# Changing a minibinder against esterase YqiA

The target is esterase YqiA from Gammaproteobacteria.

Target sequence: MQKILLSLHGYHSSPGSLKARLMSSYLAEHFPEISFLCPQLPCQPEKMWTLIESVFEQYKGAEIAVMGSSLGGYLAANASEQYGVKVVLINPAVLPYCLLQQYTGMQTHPYTQESYRIDENYLQQLRKLAVKELSDRQKYWVLLQKKDEVLNYQEAFDKFQGCKITCEEGGDHSFIGFERFLPDIIKFLF

Starting binder: SWRDILLTNFRLAKKAGMEKYPILFPTPRWARQAKKGFPGGIIDPKEPRVVKFSVEDVEKRLR

Predicted structure:
């Protein structure tokens, strides 16, 4: 049975992020049987979700697990609820439509150079992907650093009560020292 | 293989309606091989494992 780790990067980020590079290298060396998939997410949330659905459709029958950072964590939670897969969430966003509402207007993605608008339609697309209730808390491992300067860690801590949670004092939004968790993440997911 | 990575990401990007997209390869050698196979790719000047591709360019090469 094929094993796939789907990695979902954050808002305005890319598959070249440090966490993706670290996991890619780790799997290549220690678990070459696990395919690492970290696609570039498009700008519109509906298209982000279409891309994620396409992964599950294309790899039907594979053992798929998901890790997601920030906005990618928000999406990974929805993937867990829709497909019953295990997920690791790293400093996940919980209410990204509230945060991004402050940035309505024209945007340019720094890696794809795509121009897009954050407007009410954009925010509604995000709202549609929200997980309201967790159906199986055992599928979740949430990694938080309390000094996250972008997100209030308490929002994720409260939403994911009852899941496996690692909540470190200090840190930042990038999750300092992520490489410490690579072996345990793989053990949890597969 | 570098080709499997490129084709998988191409299919996902196309289905999602993207025009341009970066791909992370396991090593800089893989990235260089992908650019050699699909010359329209642009290696990221700050991260040699990343190559940006155009859906249109990759599609023309596959024809």
């Amino acid at each position: 049975m094929q094993k796939i780790l789907l990695s979902l990067h954050g808002y305005h980020s890319s598959p070249g992020s440090l966490k993706a590079r670290l996991m890619s290298s780790y799997l290549a060396e220690h678990f070459p049987e696990i395919s690492f998939l970290c696609p570039q997410l498009p700008c519109q949330p509906e298209k982000m979700w279409t891309l994620i659905e396409s992964v599950f459709e294309q790899y039907k029958g594979a053992e798929i697990a998901v890790m997601g950072s920030s906005l990618g964590g928000y999406l990974a939670a929805n993937a867990s609820e829709q497909y019953g897969v295990k997920v690791v969430l790293i400093n996940p966003a919980v209410l990204p439509y509230c945060l991004l509402q402050q940035y309505t207007g024209m945007q340019t993605h720094p890696y794809t150079q795509e121009s897009y608008r954050i407007d009410e339609n954009y925010l509604q697309q995000l709202r549609k992907l929200a997980v309201k209730e967790l159906s199986d808390r055992q599928k979740y491992w949430v990694l938080l650093q309390k000094k996250d300067e972008v997100l209030n860690y308490q929002e994720a801590f409260d939403k994911f009560q009852g899941c496996k949670i690692t909540c470190e004092e200090g840190g930042d939004h990038s999750f300092i020292g992520f490489e410490r968790f690579l072996p345990d993440i793989i053990k949890f997911l597969f | 293989s570098w080709r499997d990575i490129l084709l998988t990401n191409f299919r996902l990007a196309k289905k999602a309606g993207m025009e341009k997209y970066p791909i992370l390869f396991p090593t800089p050698r893989w990235a260089r091989q992908a650019k050699k196979g699909f010359p329209g790719g642009i290696i990221d000047p700050k991260e040699p494992r990343v190559v940006k591709f155009s859906v249109e360019d990759v599609e023309k090469r596959l024809r």

Every structure and every effect on binding described here comes from computation rather than experiment.

## Round 1: R11K+M18K+R49L+K52E

Binder Met18 rests on target Gln40 and Pro42, and binder Arg49 lies against target Arg21 while hydrogen-bonding to Ser25. The binder's Arg11 and Lys52 only graze the target.

Think of this combination as a large downgrade to predicted binding. No reliable pose emerges. Replacing greasy methionine with charged lysine beside Pro42 may contribute, but the changes cannot be separated.

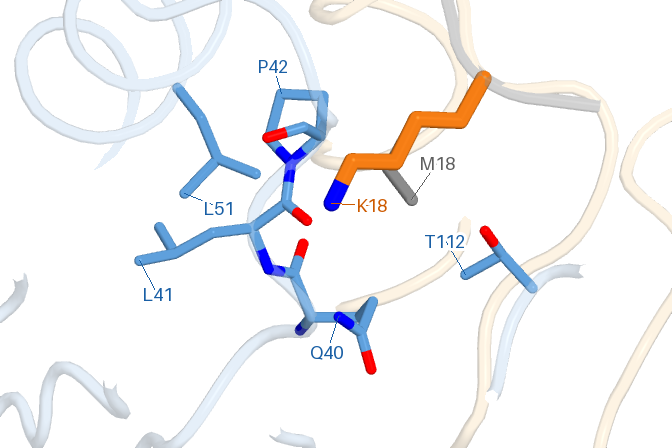
M18K on the parent's pose near target Gln40 and Pro42, with the old side chain gray, the new one orange and target residues blue. Throughout, dashed lines are the polar contacts of just the one model drawn; only those that persist from model to model count as bonds in the text.

## Round 2: L12K+M18K+P22N+V50I

Binder Leu12, in the first helix, fills a mostly hydrophobic target patch of Leu37, Pro39, Leu51, Ser54 and Val55. Binder Met18 covers target Gln40 and Pro42, Pro22 meets target Pro15 and Gln40, and Val50 brushes target Gly16.

The variant shows much poorer predicted binding and has no dependable pose. Burying lysine's charge in the hydrophobic patch is a plausible cost.

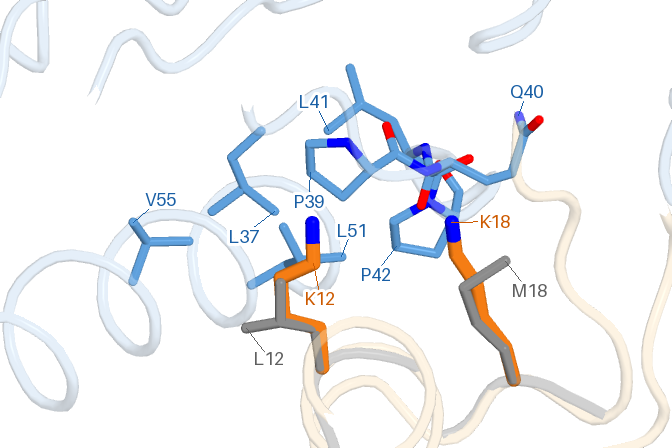
L12K and M18K on the parent's pose, near target Leu37, Pro42, Leu51 and Val55.

## Round 3: E47Y

Binder Glu47, in a loop, packs against target Arg21 and forms a salt bridge with it.

By the model's reckoning, E47Y is a far weaker binder than the parent sequence, and its placement becomes uncertain. Tyrosine cannot supply the negative charge, which suggests that the salt bridge is an anchor.

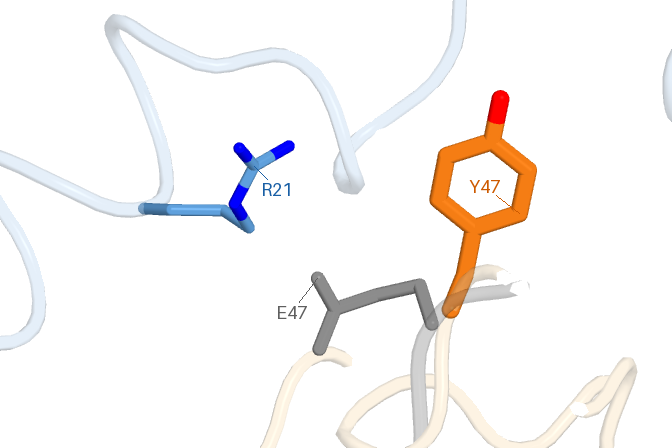
E47Y on the parent's pose, beside target Arg21.

## Round 4: L12R+A16Q+P22H+V50Q

Binder Leu12 occupies the hydrophobic patch, and Ala16, a helical turn away, touches target Pro42 and Leu51. Binder Pro22 lies on target Pro15 and Gln40, with Val50 at the margin.

Think of this set as a major predicted downgrade. The model cannot dock it convincingly, perhaps because long polar side chains now face nonpolar surface.

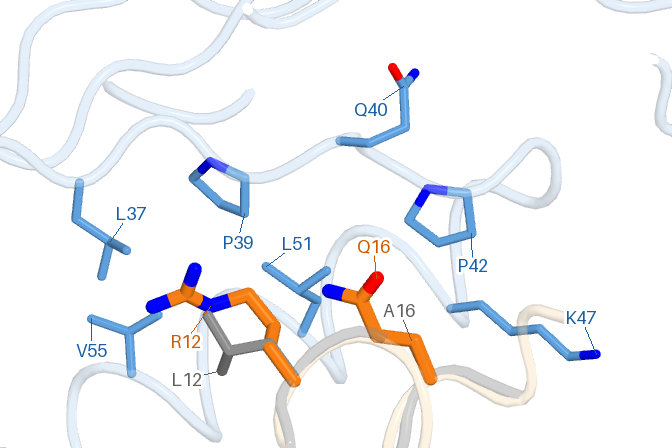
L12R and A16Q on the parent's pose, near target Leu37, Pro42 and Leu51.

## Round 5: R11P

Binder Arg11, in the first helix, makes only glancing contact with target Gln58.

The R11P variant shows much better predicted binding and becomes the parent sequence. Pro11 packs against target Gln58. Binder Asn9 gains target Leu37 and a hydrogen bond to the Phe36 backbone, while binder Thr8 now bonds to target Tyr59 through its backbone. Binder Leu12 lets go of target Leu51 and Ser54. Proline's rigid ring may reseat the helix, helping in this setting mainly through its neighbors.

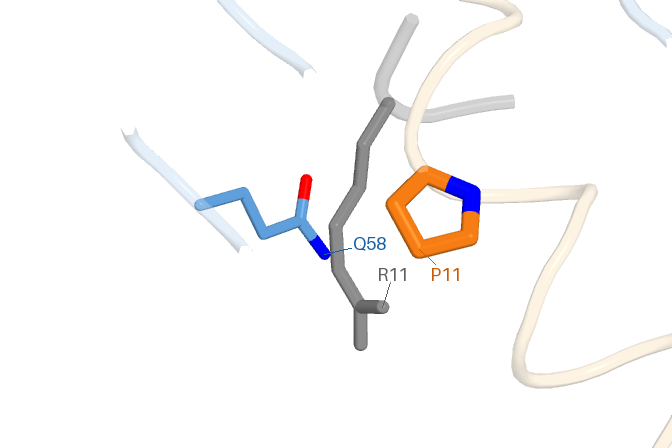
R11P beside target Gln58.

## Round 6: P11L+L24G+F25I+K52P

Binder Pro11 touches target Gln58, and Leu24, in the first strand, nestles among target Pro15, Ala20, Arg21 and Ser24. Binder Phe25 and Lys52 are peripheral.

By the model's reckoning, this variant binds far more weakly than the parent sequence, with no trustworthy pose. Glycine removes the leucine's packing, and both glycine and proline can disrupt strands, so the fold may suffer too.

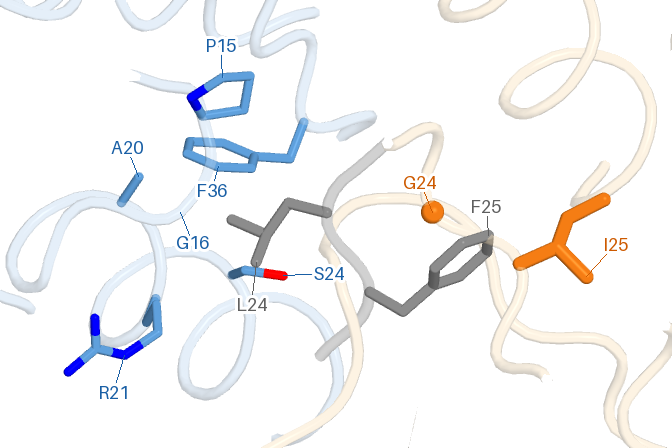
L24G and F25I on the parent's pose, near target Pro15, Ala20, Arg21 and Ser24.

## Round 7: Y21F

Binder Tyr21, in the first strand, leans on target Gln40 and hydrogen-bonds to its backbone.

Think of Y21F as a steep downgrade to predicted binding. Phe21 keeps no stable contact. Binder Asn9 loses its bonds to the target's Phe36 and Cys38 backbone, and some packing gained elsewhere does not compensate. The hydroxyl probably holds this parent's arrangement in place.

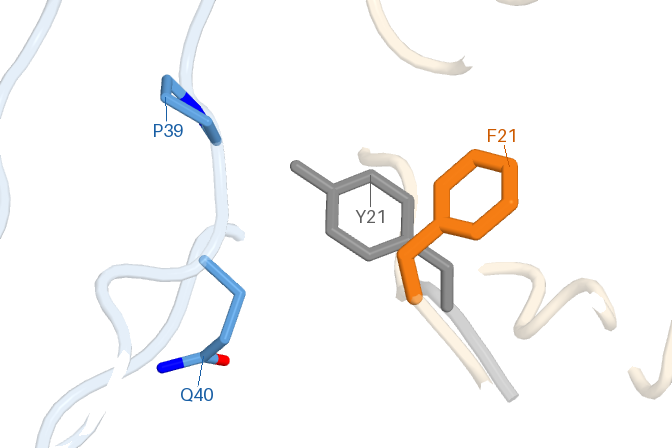
Y21F near target Pro39 and Gln40.

## Round 8: T8S+L24F+R49V+K52R

Binder Thr8 bonds through its backbone to target Tyr59, Leu24 and Arg49 both press on target Arg21, and Lys52 skims target Tyr111.

The variant shows far poorer predicted binding, without a settled pose. Phenylalanine may be too bulky for the leucine's niche, though the other changes could equally be responsible.

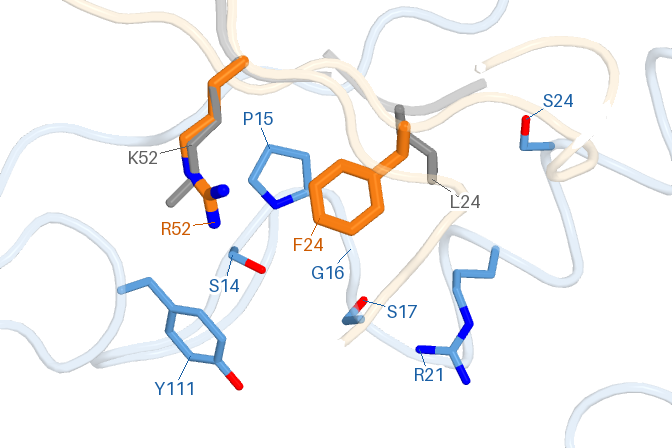
L24F and K52R on the parent's pose, near target Pro15, Arg21, Ser24 and Tyr111.

## Round 9: G37A

Binder Gly37, in the second helix, has no lasting contact with the target.

By the model's reckoning, G37A is about as good a binder as the parent sequence, which is retained. The added methyl group also stays clear of the target, probably explaining the indifference.

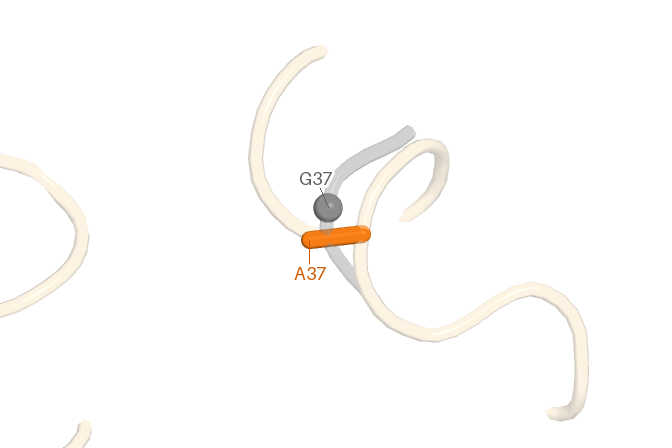
G37A, with no target residue close enough to draw.

## Round 10: T8V+A16V+Y21F+P22N

Binder Thr8 bonds to target Tyr59, and Ala16 only grazes target Gln40, Pro42 and Leu51. Binder Tyr21 bonds to the target's Gln40 backbone, while Pro22 packs on target Pro15 and Gln40.

Think of this combination as an upgrade to predicted binding, and all four changes carry forward. Val8 meets target Leu37, and Val16 fits among target Pro42, Lys47, Thr50 and Leu51. Phe21 rests on target Gln40. Asn22 keeps target Pro15 and hydrogen-bonds to Gln40 and the Tyr111 backbone. Binder Leu12 regains target Leu51, although Asn9 loses its hold.

Y21F, harmful alone, is tolerated here, perhaps because Asn22 supplies replacement hydrogen bonds.

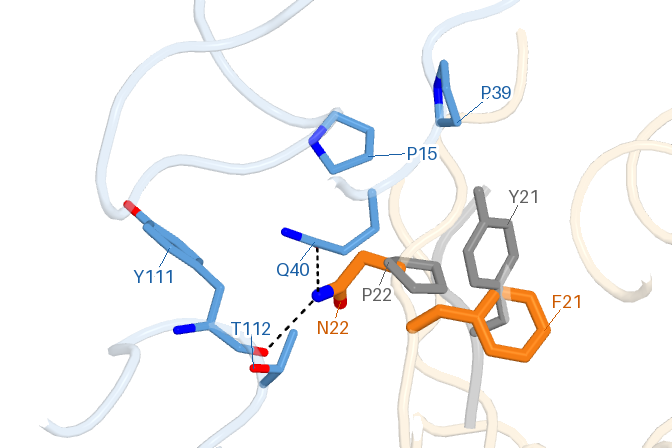
P22N and Y21F near target Pro15, Gln40 and Tyr111.

## Round 11: N22Q+L24Q+E47R+K52E

Binder Asn22 bonds to target Gln40 and Tyr111, and Leu24 packs on target Pro15, Ala20 and Arg21. Binder Glu47 pairs with that arginine, and Lys52 bonds to target Gln113.

The variant shows much poorer predicted binding and no convincing pose. One likely contributor is E47R, which turns attraction to target Arg21 into repulsion.

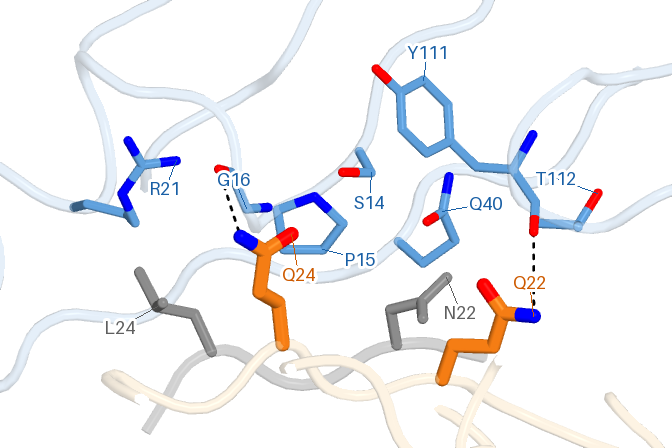
L24Q and N22Q near target Pro15, Arg21, Gln40 and Tyr111.

## Round 12: V16A

Binder Val16 sits among target Pro42, Lys47, Thr50 and Leu51.

By the model's reckoning, V16A is a far weaker binder than the parent sequence. Ala16 reaches only target Leu51, so valine's branches apparently fill space that a methyl group leaves empty. This reversal isolates Val16 as an important part of round 10.

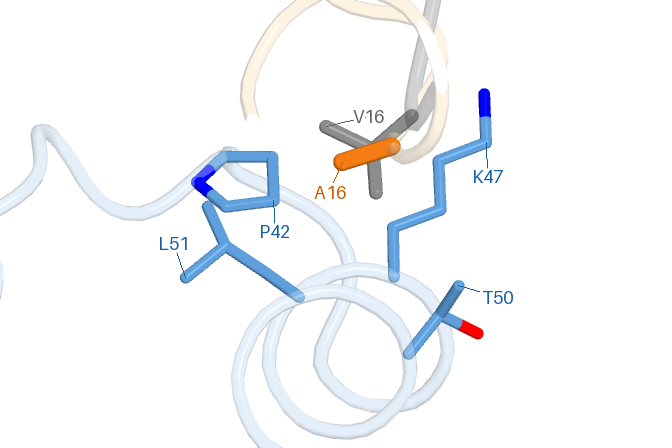
V16A among target Pro42, Lys47, Thr50 and Leu51.

## Round 13: D4S+P11R+E19K+K52L

Binder Asp4, Pro11 and Glu19 have no persistent target contacts in this parent, while Lys52 hydrogen-bonds to target Gln113.

Think of this set as a predicted upgrade, and it becomes the parent sequence. Leu52 brushes target Tyr111, the other new residues make no stable contact, and binder Lys15 gains packing on target Ser54. These contacts do little to explain the gain. Proline at position 11 seems dispensable by now.

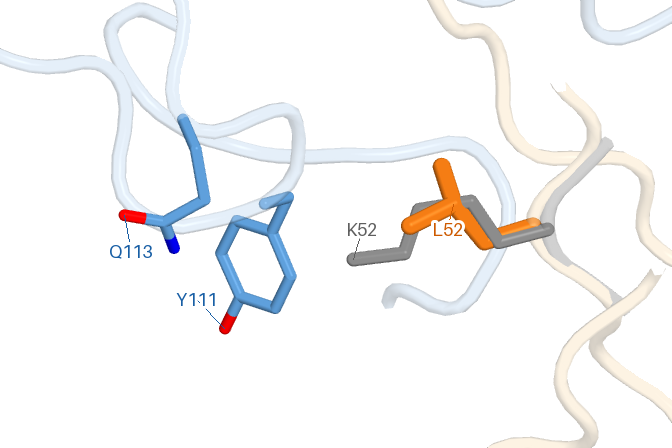
K52L near target Tyr111 and Gln113.

## Round 14: K20S

Binder Lys20, in the first strand, just reaches target Thr112.

The K20S variant shows essentially unchanged predicted binding and is not kept. Ser20 hydrogen-bonds to the target's Thr112 backbone, but such a bond at the rim may merely replace one with water.

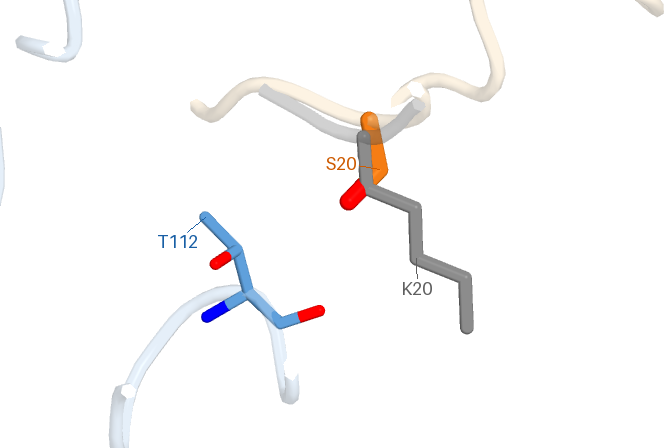
K20S beside target Thr112.

## Round 15: V8A+N9H+L12Y+K20L

Binder Leu12 packs on target Leu51, Ser54 and Val55. Binder Val8 and Asn9 lightly touch the region around target Leu37, and Lys20 grazes target Thr112.

By the model's reckoning, this variant binds much more weakly than the parent sequence. The pose shifts, no new residue holds a contact, and binder Arg49 stops packing on target Arg21. Tyrosine may be too large for the leucine's site.

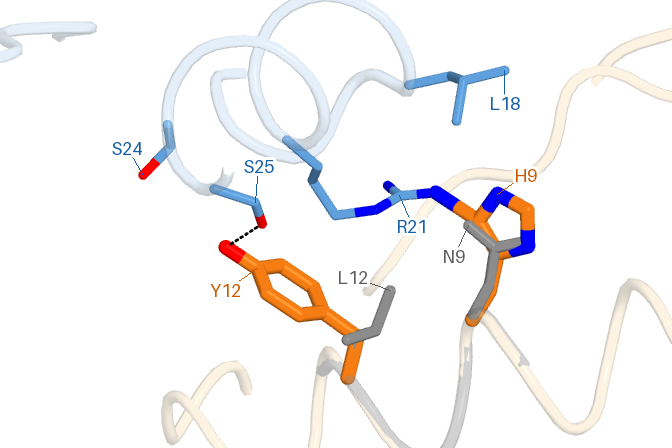
L12Y and N9H, with the old binder laid onto the new pose, near target Leu18, Arg21, Ser24 and Ser25.

## Round 16: L12I+V16L+N22L+E47W

Binder Leu12 and Val16 flank target Leu51, Asn22 bonds to target Gln40 and Tyr111, and Glu47 pairs with target Arg21.

Think of this combination as a large predicted downgrade. Ile12 keeps only target Leu51, while Leu16 retains most of valine's packing. Leu22 touches target Pro15 and Tyr111, and Trp47 touches target Arg21, but their predecessors' hydrogen bonds and salt bridge are gone. Extra hydrophobic bulk seems a poor substitute for these polar partnerships.

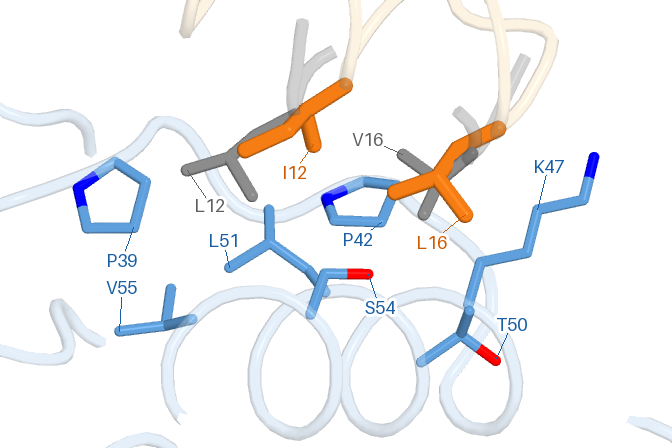
V16L and L12I near target Pro42, Thr50, Leu51 and Val55.

## What the predictions favor

The best design comes from round 13 and is predicted to bind far better than the start. It carries D4S+T8V+A16V+E19K+Y21F+P22N+K52L, with arginine restored at position 11.

Final binder: SWRSILLVNFRLAKKVGMKKFNILFPTPRWARQAKKGFPGGIIDPKEPRVVLFSVEDVEKRLR

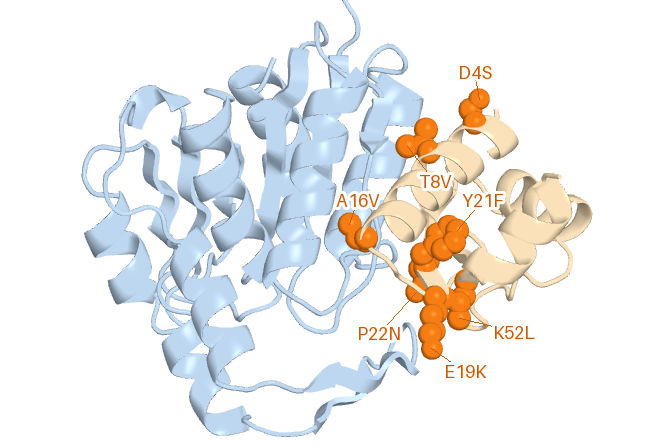
The final complex, with the target pale blue, the binder pale orange and side chains that differ from the start as orange spheres.

The predictions favor well-fitted hydrophobic side chains on the target surface around Pro42, Leu51 and Val55, supplied by binder Leu12, Val16 and Met18. Around target Gln40, they favor a ring at binder position 21 and a hydrogen-bonding partner, here Asn22, which also reaches the target's Tyr111 backbone. At target Arg21, they favor an acid, binder Glu47, with Leu24 packing alongside and Arg49 bonding to target Ser25.

Single changes warn against losing the acid at binder position 47, shrinking Val16, or removing the Tyr21 hydroxyl with nothing to replace it. Combined changes suggest, less firmly, avoiding charge at binder positions 12 and 18, and avoiding aromatic or polar replacements for Leu12 and Leu24.